# A nanobody against a ChrR-like cupin domain

The target was a ChrR-like cupin domain-containing protein from Alphaproteobacteria.

Target sequence: MDLLNQDKHTWERYTGTSLGRTVDYSGTILGFHDDAHVDVLYRWAPNAYCHFHRHFAPASSIVLEGEFHVYDYVDGKEVGHRIRQVGDYSHTSGIEDHIEQGGPEGALVIFSLYAPDGVLTQRLDDDGSVMQTVTLDALKTKHTALL

Starting nanobody, numbered sequentially along the chain: EVQLVESGGGLVQAGGSLRLFCAASGFTIKGYLLAWLRQAPGKRREWVADILIKVFKKYADSVKDRFTISRDNAKNTVSLQMNSLKPEDTAIYFCARATPEKPVNPKRTEDDFGYWGQGTQVTVSS

All structures and binding effects described here were predicted by computation, and none was measured.

## 1. F56Y

Consider F56Y, in the binder's CDR2. Relative to the starting design, predicted affinity was raised. The phenylalanine had packed against target R54, F56 and I95. Tyrosine kept those contacts and added a hydrogen bond to R54, so its hydroxyl probably supplied a polar interaction at no cost to the ring's fit. This mutant became the parent, the design on which further edits were made.

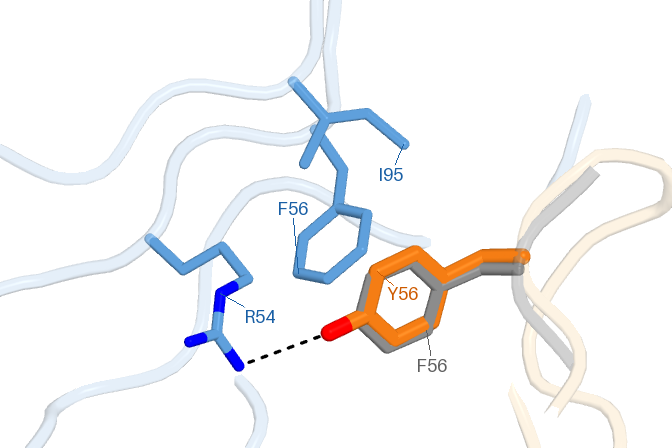
F56Y beside target R54, F56 and I95, with the old side chain gray, the new one orange and target residues blue. Here and below, any dashes link polar atoms that lie close in one sampled model; the text goes by what most predictions agree on, which may be fewer bonds.

## 2. G31K and V104F

Should G31K and V104F be adopted, the prediction ran, the target would be held far more weakly. In the parent, G31 of CDR1 and V104 of CDR3 made backbone-to-backbone hydrogen bonds with target D117 and V130, respectively. The mutant could not be placed reliably on the target. Either larger side chain may have kept the backbones apart, but the two effects could not be separated. Neither edit was kept.

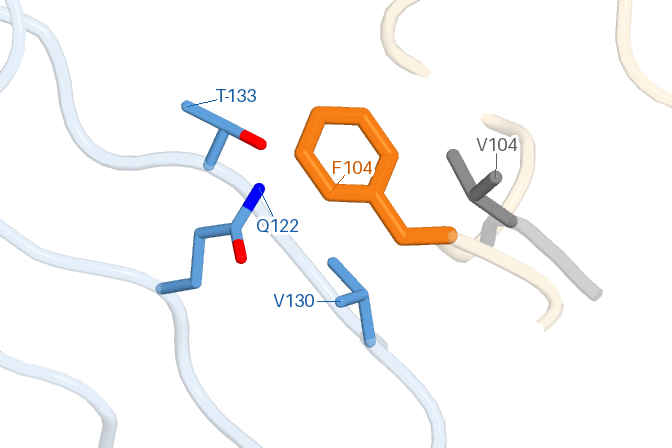
V104F overlaid on the parent's pose, with target Q122, V130 and T133.

## 3. G31F and V55I

Against the parent, G31F with V55I likely lost on predicted binding, and by a wide margin. Binder G31 had bonded to the backbone of target D117, while V55 of CDR2 only grazed target I95. No dependable binding geometry emerged. Replacing glycine with an aromatic ring was the more drastic change and the likelier cause, although it was not tested alone. The parent stood.

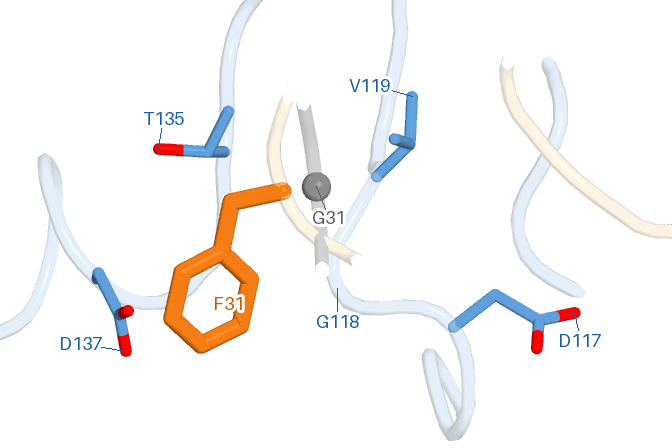
G31F overlaid on the parent's pose, with target D117, G118, V119, T135 and D137.

## 4. G31H

The G31H mutant was expected to bind far less avidly than the parent. This edit alone left the binder without a credible pose, where glycine had supported a backbone hydrogen bond to target D117. Glycine allows close approach and backbone angles that other residues disfavor, and either property may have been needed against this target loop. The parent kept G31.

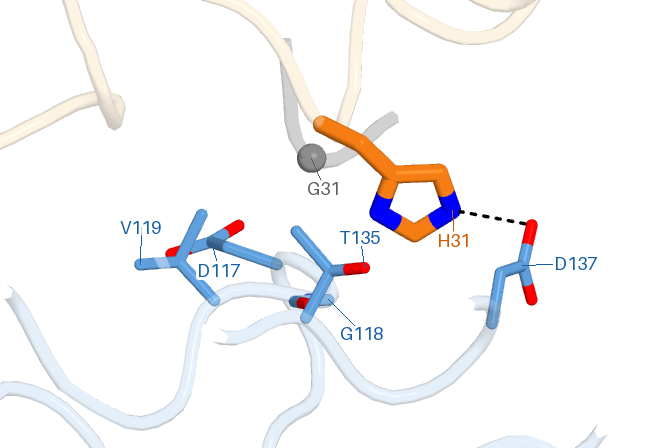
G31H with target D117, G118, V119, T135 and D137.

## 5. P106V

After P106V, in CDR3, the modelled binder held the target far more tightly than the parent did. Proline had rested against target S129. Valine packed against both G128 and S129 and made a backbone hydrogen bond to S129. Proline has a constrained backbone and no amide hydrogen, so replacing it plausibly let CDR3 settle more closely along this target strand. The mutant became the new parent.

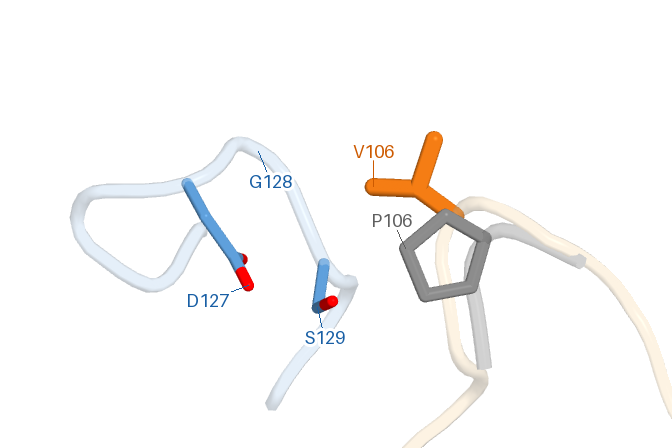
P106V with target D127, G128 and S129.

## 6. L52D and N105D

Introducing L52D and N105D sharply decreased the binder's computed affinity. L52 of CDR2 had nestled against target F56, V119 and Q122, whereas N105 of CDR3 merely brushed target S129. The mutant's placement was too uncertain to assign contacts. Burying a carboxylate in a largely nonpolar patch is costly, which made L52D the stronger suspect, though N105D may have contributed. Both edits were dropped.

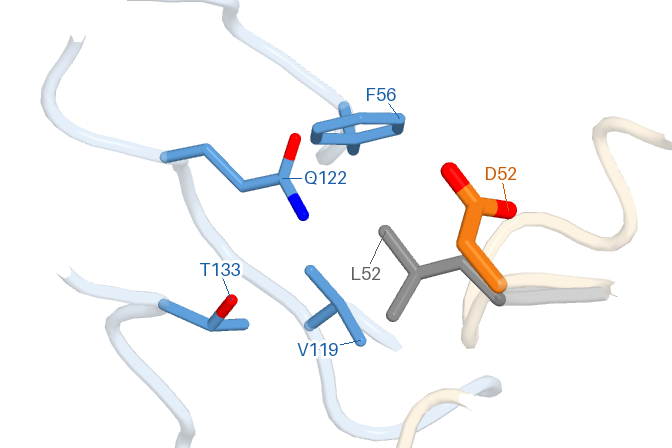
L52D overlaid on the parent's pose, with target F56, V119, Q122 and T133.

## 7. K30Y and N105S

Consider K30Y together with N105S. Relative to the parent, predicted affinity was greatly lowered. K30 of CDR1 had hydrogen-bonded to the backbone of target P116 and lain against D117 and G118. Tyrosine bonded instead to the backbones of target A115 and G118 and packed along P116, D117 and G118. Binder S105, like the asparagine, scarcely met target S129.

These contacts did not explain the loss. The binder's pose also shifted, so the new bonds may have come at the expense of overall fit. The parent was retained.

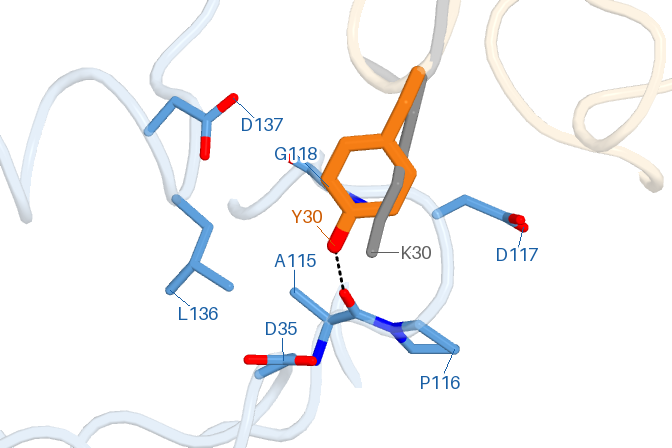
K30Y with target D35, A115, P116, D117, G118, L136 and D137.

## 8. K30I

Were K30I adopted, the target was predicted to be held more weakly. Isoleucine still touched target D117, but gave up the packing on G118 and the hydrogen bond to the P116 backbone. A long, flexible, positively charged side chain probably suited this loop, with its acidic D117, better than a branched hydrocarbon did. The parent kept K30.

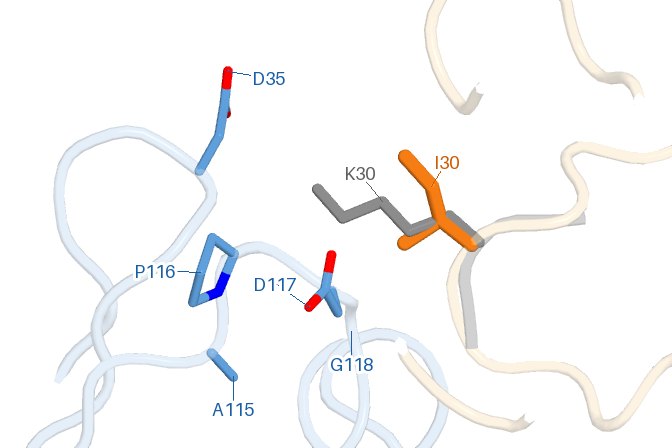
K30I with target D35, A115, P116, D117 and G118.

## 9. Y56W and K102V

Against the parent, Y56W with K102V likely lost heavily on computed binding. Tryptophan preserved the packing against target R54, F56 and I95 but lacked tyrosine's hydrogen bond to R54. In CDR3, K102 had skimmed target V130 and M131, and valine skimmed only M131. The result agreed with the earlier benefit of the tyrosine hydroxyl, but the loss could not be assigned to either edit alone. Neither was carried forward.

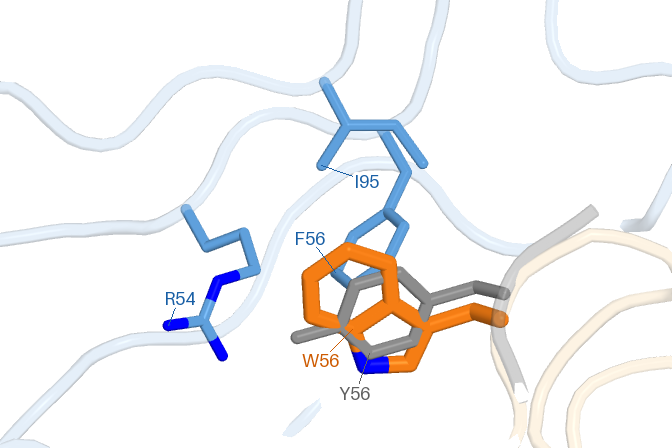
Y56W with target R54, F56 and I95.

## 10. K54P and V55T

The mutant carrying K54P and V55T, both in CDR2, was expected to bind more avidly than the parent. Lysine had hardly reached target D117, whereas proline packed against it. Threonine, like valine, made only glancing contact with target I95. Elsewhere, binder K30 lost its hydrogen bond to target P116, which suggested that this bond was dispensable.

Proline may have stiffened CDR2 in a favorable shape, and threonine may have suited a partly exposed position. Their shares were unresolved, and both passed into the new parent.

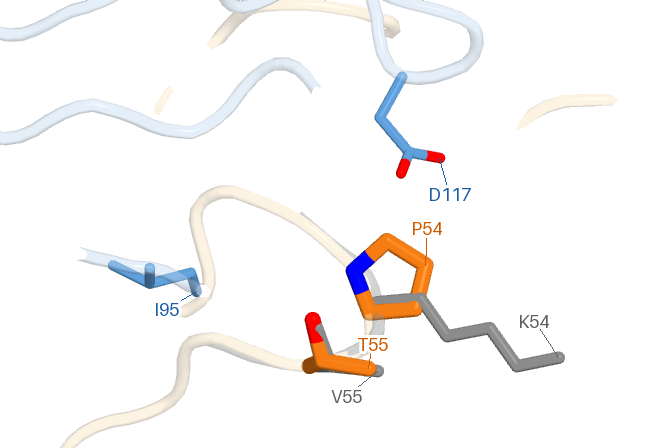
K54P and V55T with target I95 and D117.

## 11. L34M and K102G

After L34M and K102G, the modelled binder held the target more loosely than the parent did. Binder position 34, in CDR1, made no lasting target contact with either residue, and position 102 remained at the fringe of target V130 and M131.

The differences lay elsewhere. Binder K30 regained its bond to target P116, but G31 lost its backbone bond to target D117, and P100 its packing on target T133. One or both edits may thus have acted indirectly, through loop shape. Both were set aside.

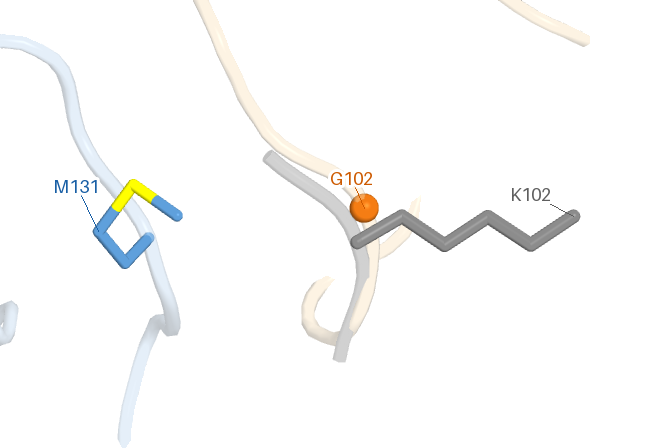
K102G with target M131.

## 12. G31N and L52I

Introducing G31N and L52I greatly decreased predicted affinity. In the parent, G31 bonded to the backbone of target D117, and L52 packed against target F56, V119 and Q122. The mutant gave no trustworthy complex, like every other mutant that replaced G31. Loss of glycine was probably explanation enough, so whether position 52 could accept isoleucine remained open. The parent was unchanged.

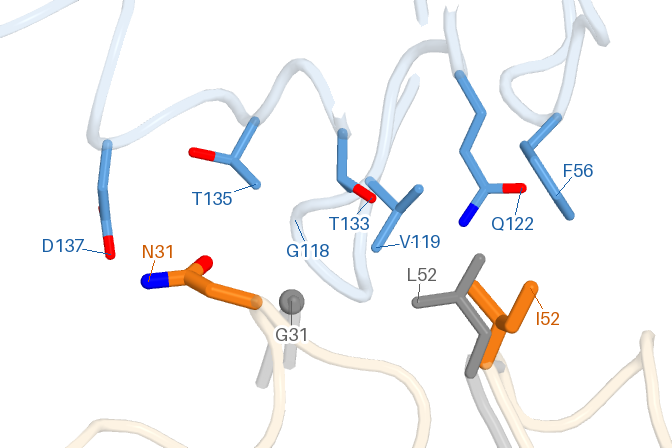
G31N and L52I with target F56, G118, V119, Q122, T133, T135 and D137.

## 13. K102A

Consider K102A on its own. Relative to the parent, computed affinity was steeply lowered. Lysine had only brushed target V130 and M131, and alanine made no persistent contact. Yet binder P100 lost its packing on target T133, and binder V106 lost both its packing on target G128 and its backbone bond to S129.

Lysine may therefore have helped to hold CDR3 in shape. That reading fitted the losses in the valine and glycine mutants, although each of those carried a second edit. K102 stayed.

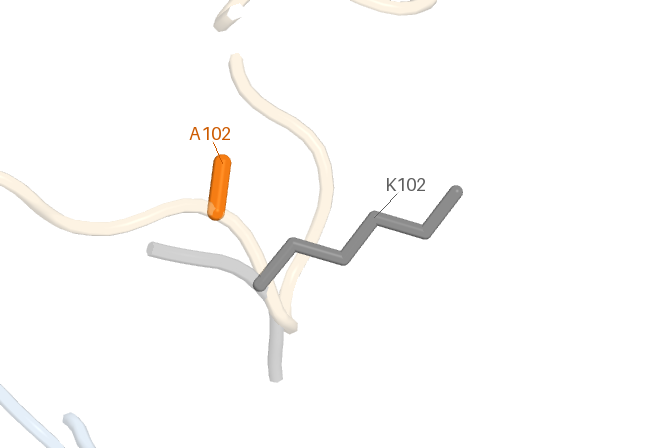
K102A, with the parent overlaid on the mutant's pose and no target residue near enough to be drawn.

## 14. I53Y and P100R

Should I53Y and P100R be adopted, the target would, by prediction, be held much more weakly. I53 of CDR2 had fitted against target F56, D117 and V119. P100 of CDR3 had packed on target T133 and shared a backbone hydrogen bond with it. The mutant found no well-defined position. Tyrosine may have crowded the isoleucine's site, or arginine may have disturbed CDR3. Neither edit was retained.

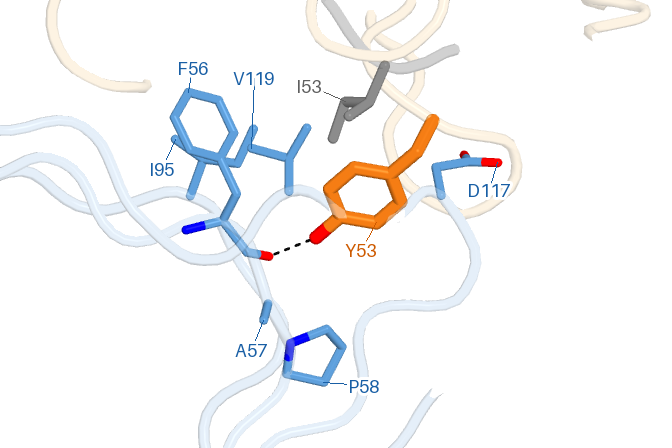
I53Y with target F56, A57, P58, I95, D117 and V119.

## 15. P100D and V104I

Against the parent, P100D with V104I likely won on predicted binding. Isoleucine preserved the backbone hydrogen bond to target V130, and neighboring binder P103 gained packing against target M131. Aspartate, however, gave up proline's hydrogen bond and packing with target T133 and made no stable contact. Binder G31 also lost its bond to target D117, and V106 its bond and packing with target S129.

The contacts did not readily explain the gain. CDR3 may have resettled more comfortably, but neither edit could be credited alone. The pair formed the new parent.

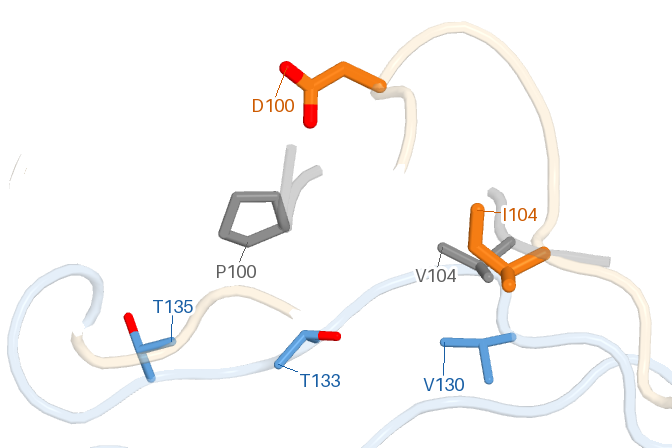
V104I and P100D with target V130, T133 and T135.

## 16. I53N and I104F

The mutant carrying I53N and I104F was expected to bind far less avidly than the parent. Binder I53 had packed against target F56, D117 and V119, and I104 had paired with the backbone of target V130. No reliable arrangement was found for the mutant. Asparagine may have been too polar for its site, and phenylalanine too bulky. F104 had appeared in an earlier large loss, but also with a partner edit. The parent stood.

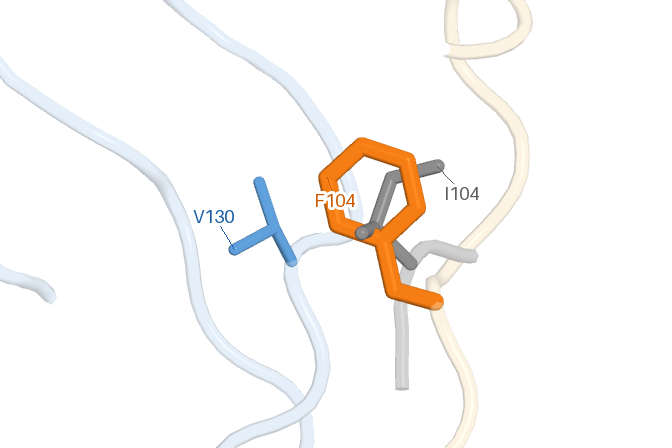
I104F overlaid on the parent's pose, with target V130.

## The resulting design

The best design was mutant 15, which carried K54P, V55T, F56Y, P100D, V104I and P106V. It was predicted to bind far better than the starting nanobody, and its interface was modelled with confidence.

Final sequence: EVQLVESGGGLVQAGGSLRLFCAASGFTIKGYLLAWLRQAPGKRREWVADILIPTYKKYADSVKDRFTISRDNAKNTVSLQMNSLKPEDTAIYFCARATDEKPINVKRTEDDFGYWGQGTQVTVSS

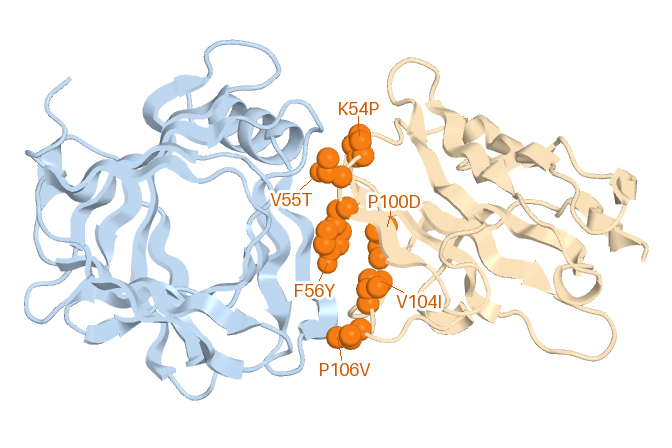
The final complex, with the target pale blue, the binder pale orange and side chains that differ from the start as orange spheres.

## What this target wants from a binder

In CDR2, the predictions favored aliphatic L52 and I53 against target F56 and V119, and a tyrosine at binder position 56 that could both pack on target R54 and hydrogen-bond to it. P54, against target D117, was favored jointly with T55. Binder K58 lay near the like-charged target R54, a possible repulsion that went untested.

In CDR1, they favored lysine at 30, along target D117 and G118, and glycine at 31. The final design lacked the G31 hydrogen bond, so glycine's size or flexibility probably mattered more than that bond.

In CDR3, they favored P103 against target M131, a branched aliphatic residue at 104 with its backbone paired to target V130, and valine over proline at 106, beside target G128. D100 was favored only as a pair with I104, and K102 was worth keeping despite its marginal contact.

The clearest things to avoid were replacing binder G31, shortening K102 to alanine and exchanging K30 for isoleucine. Paired edits also argued, less directly, against a charge at 52, an aromatic or polar residue at 53, tryptophan at 56 and phenylalanine at 104.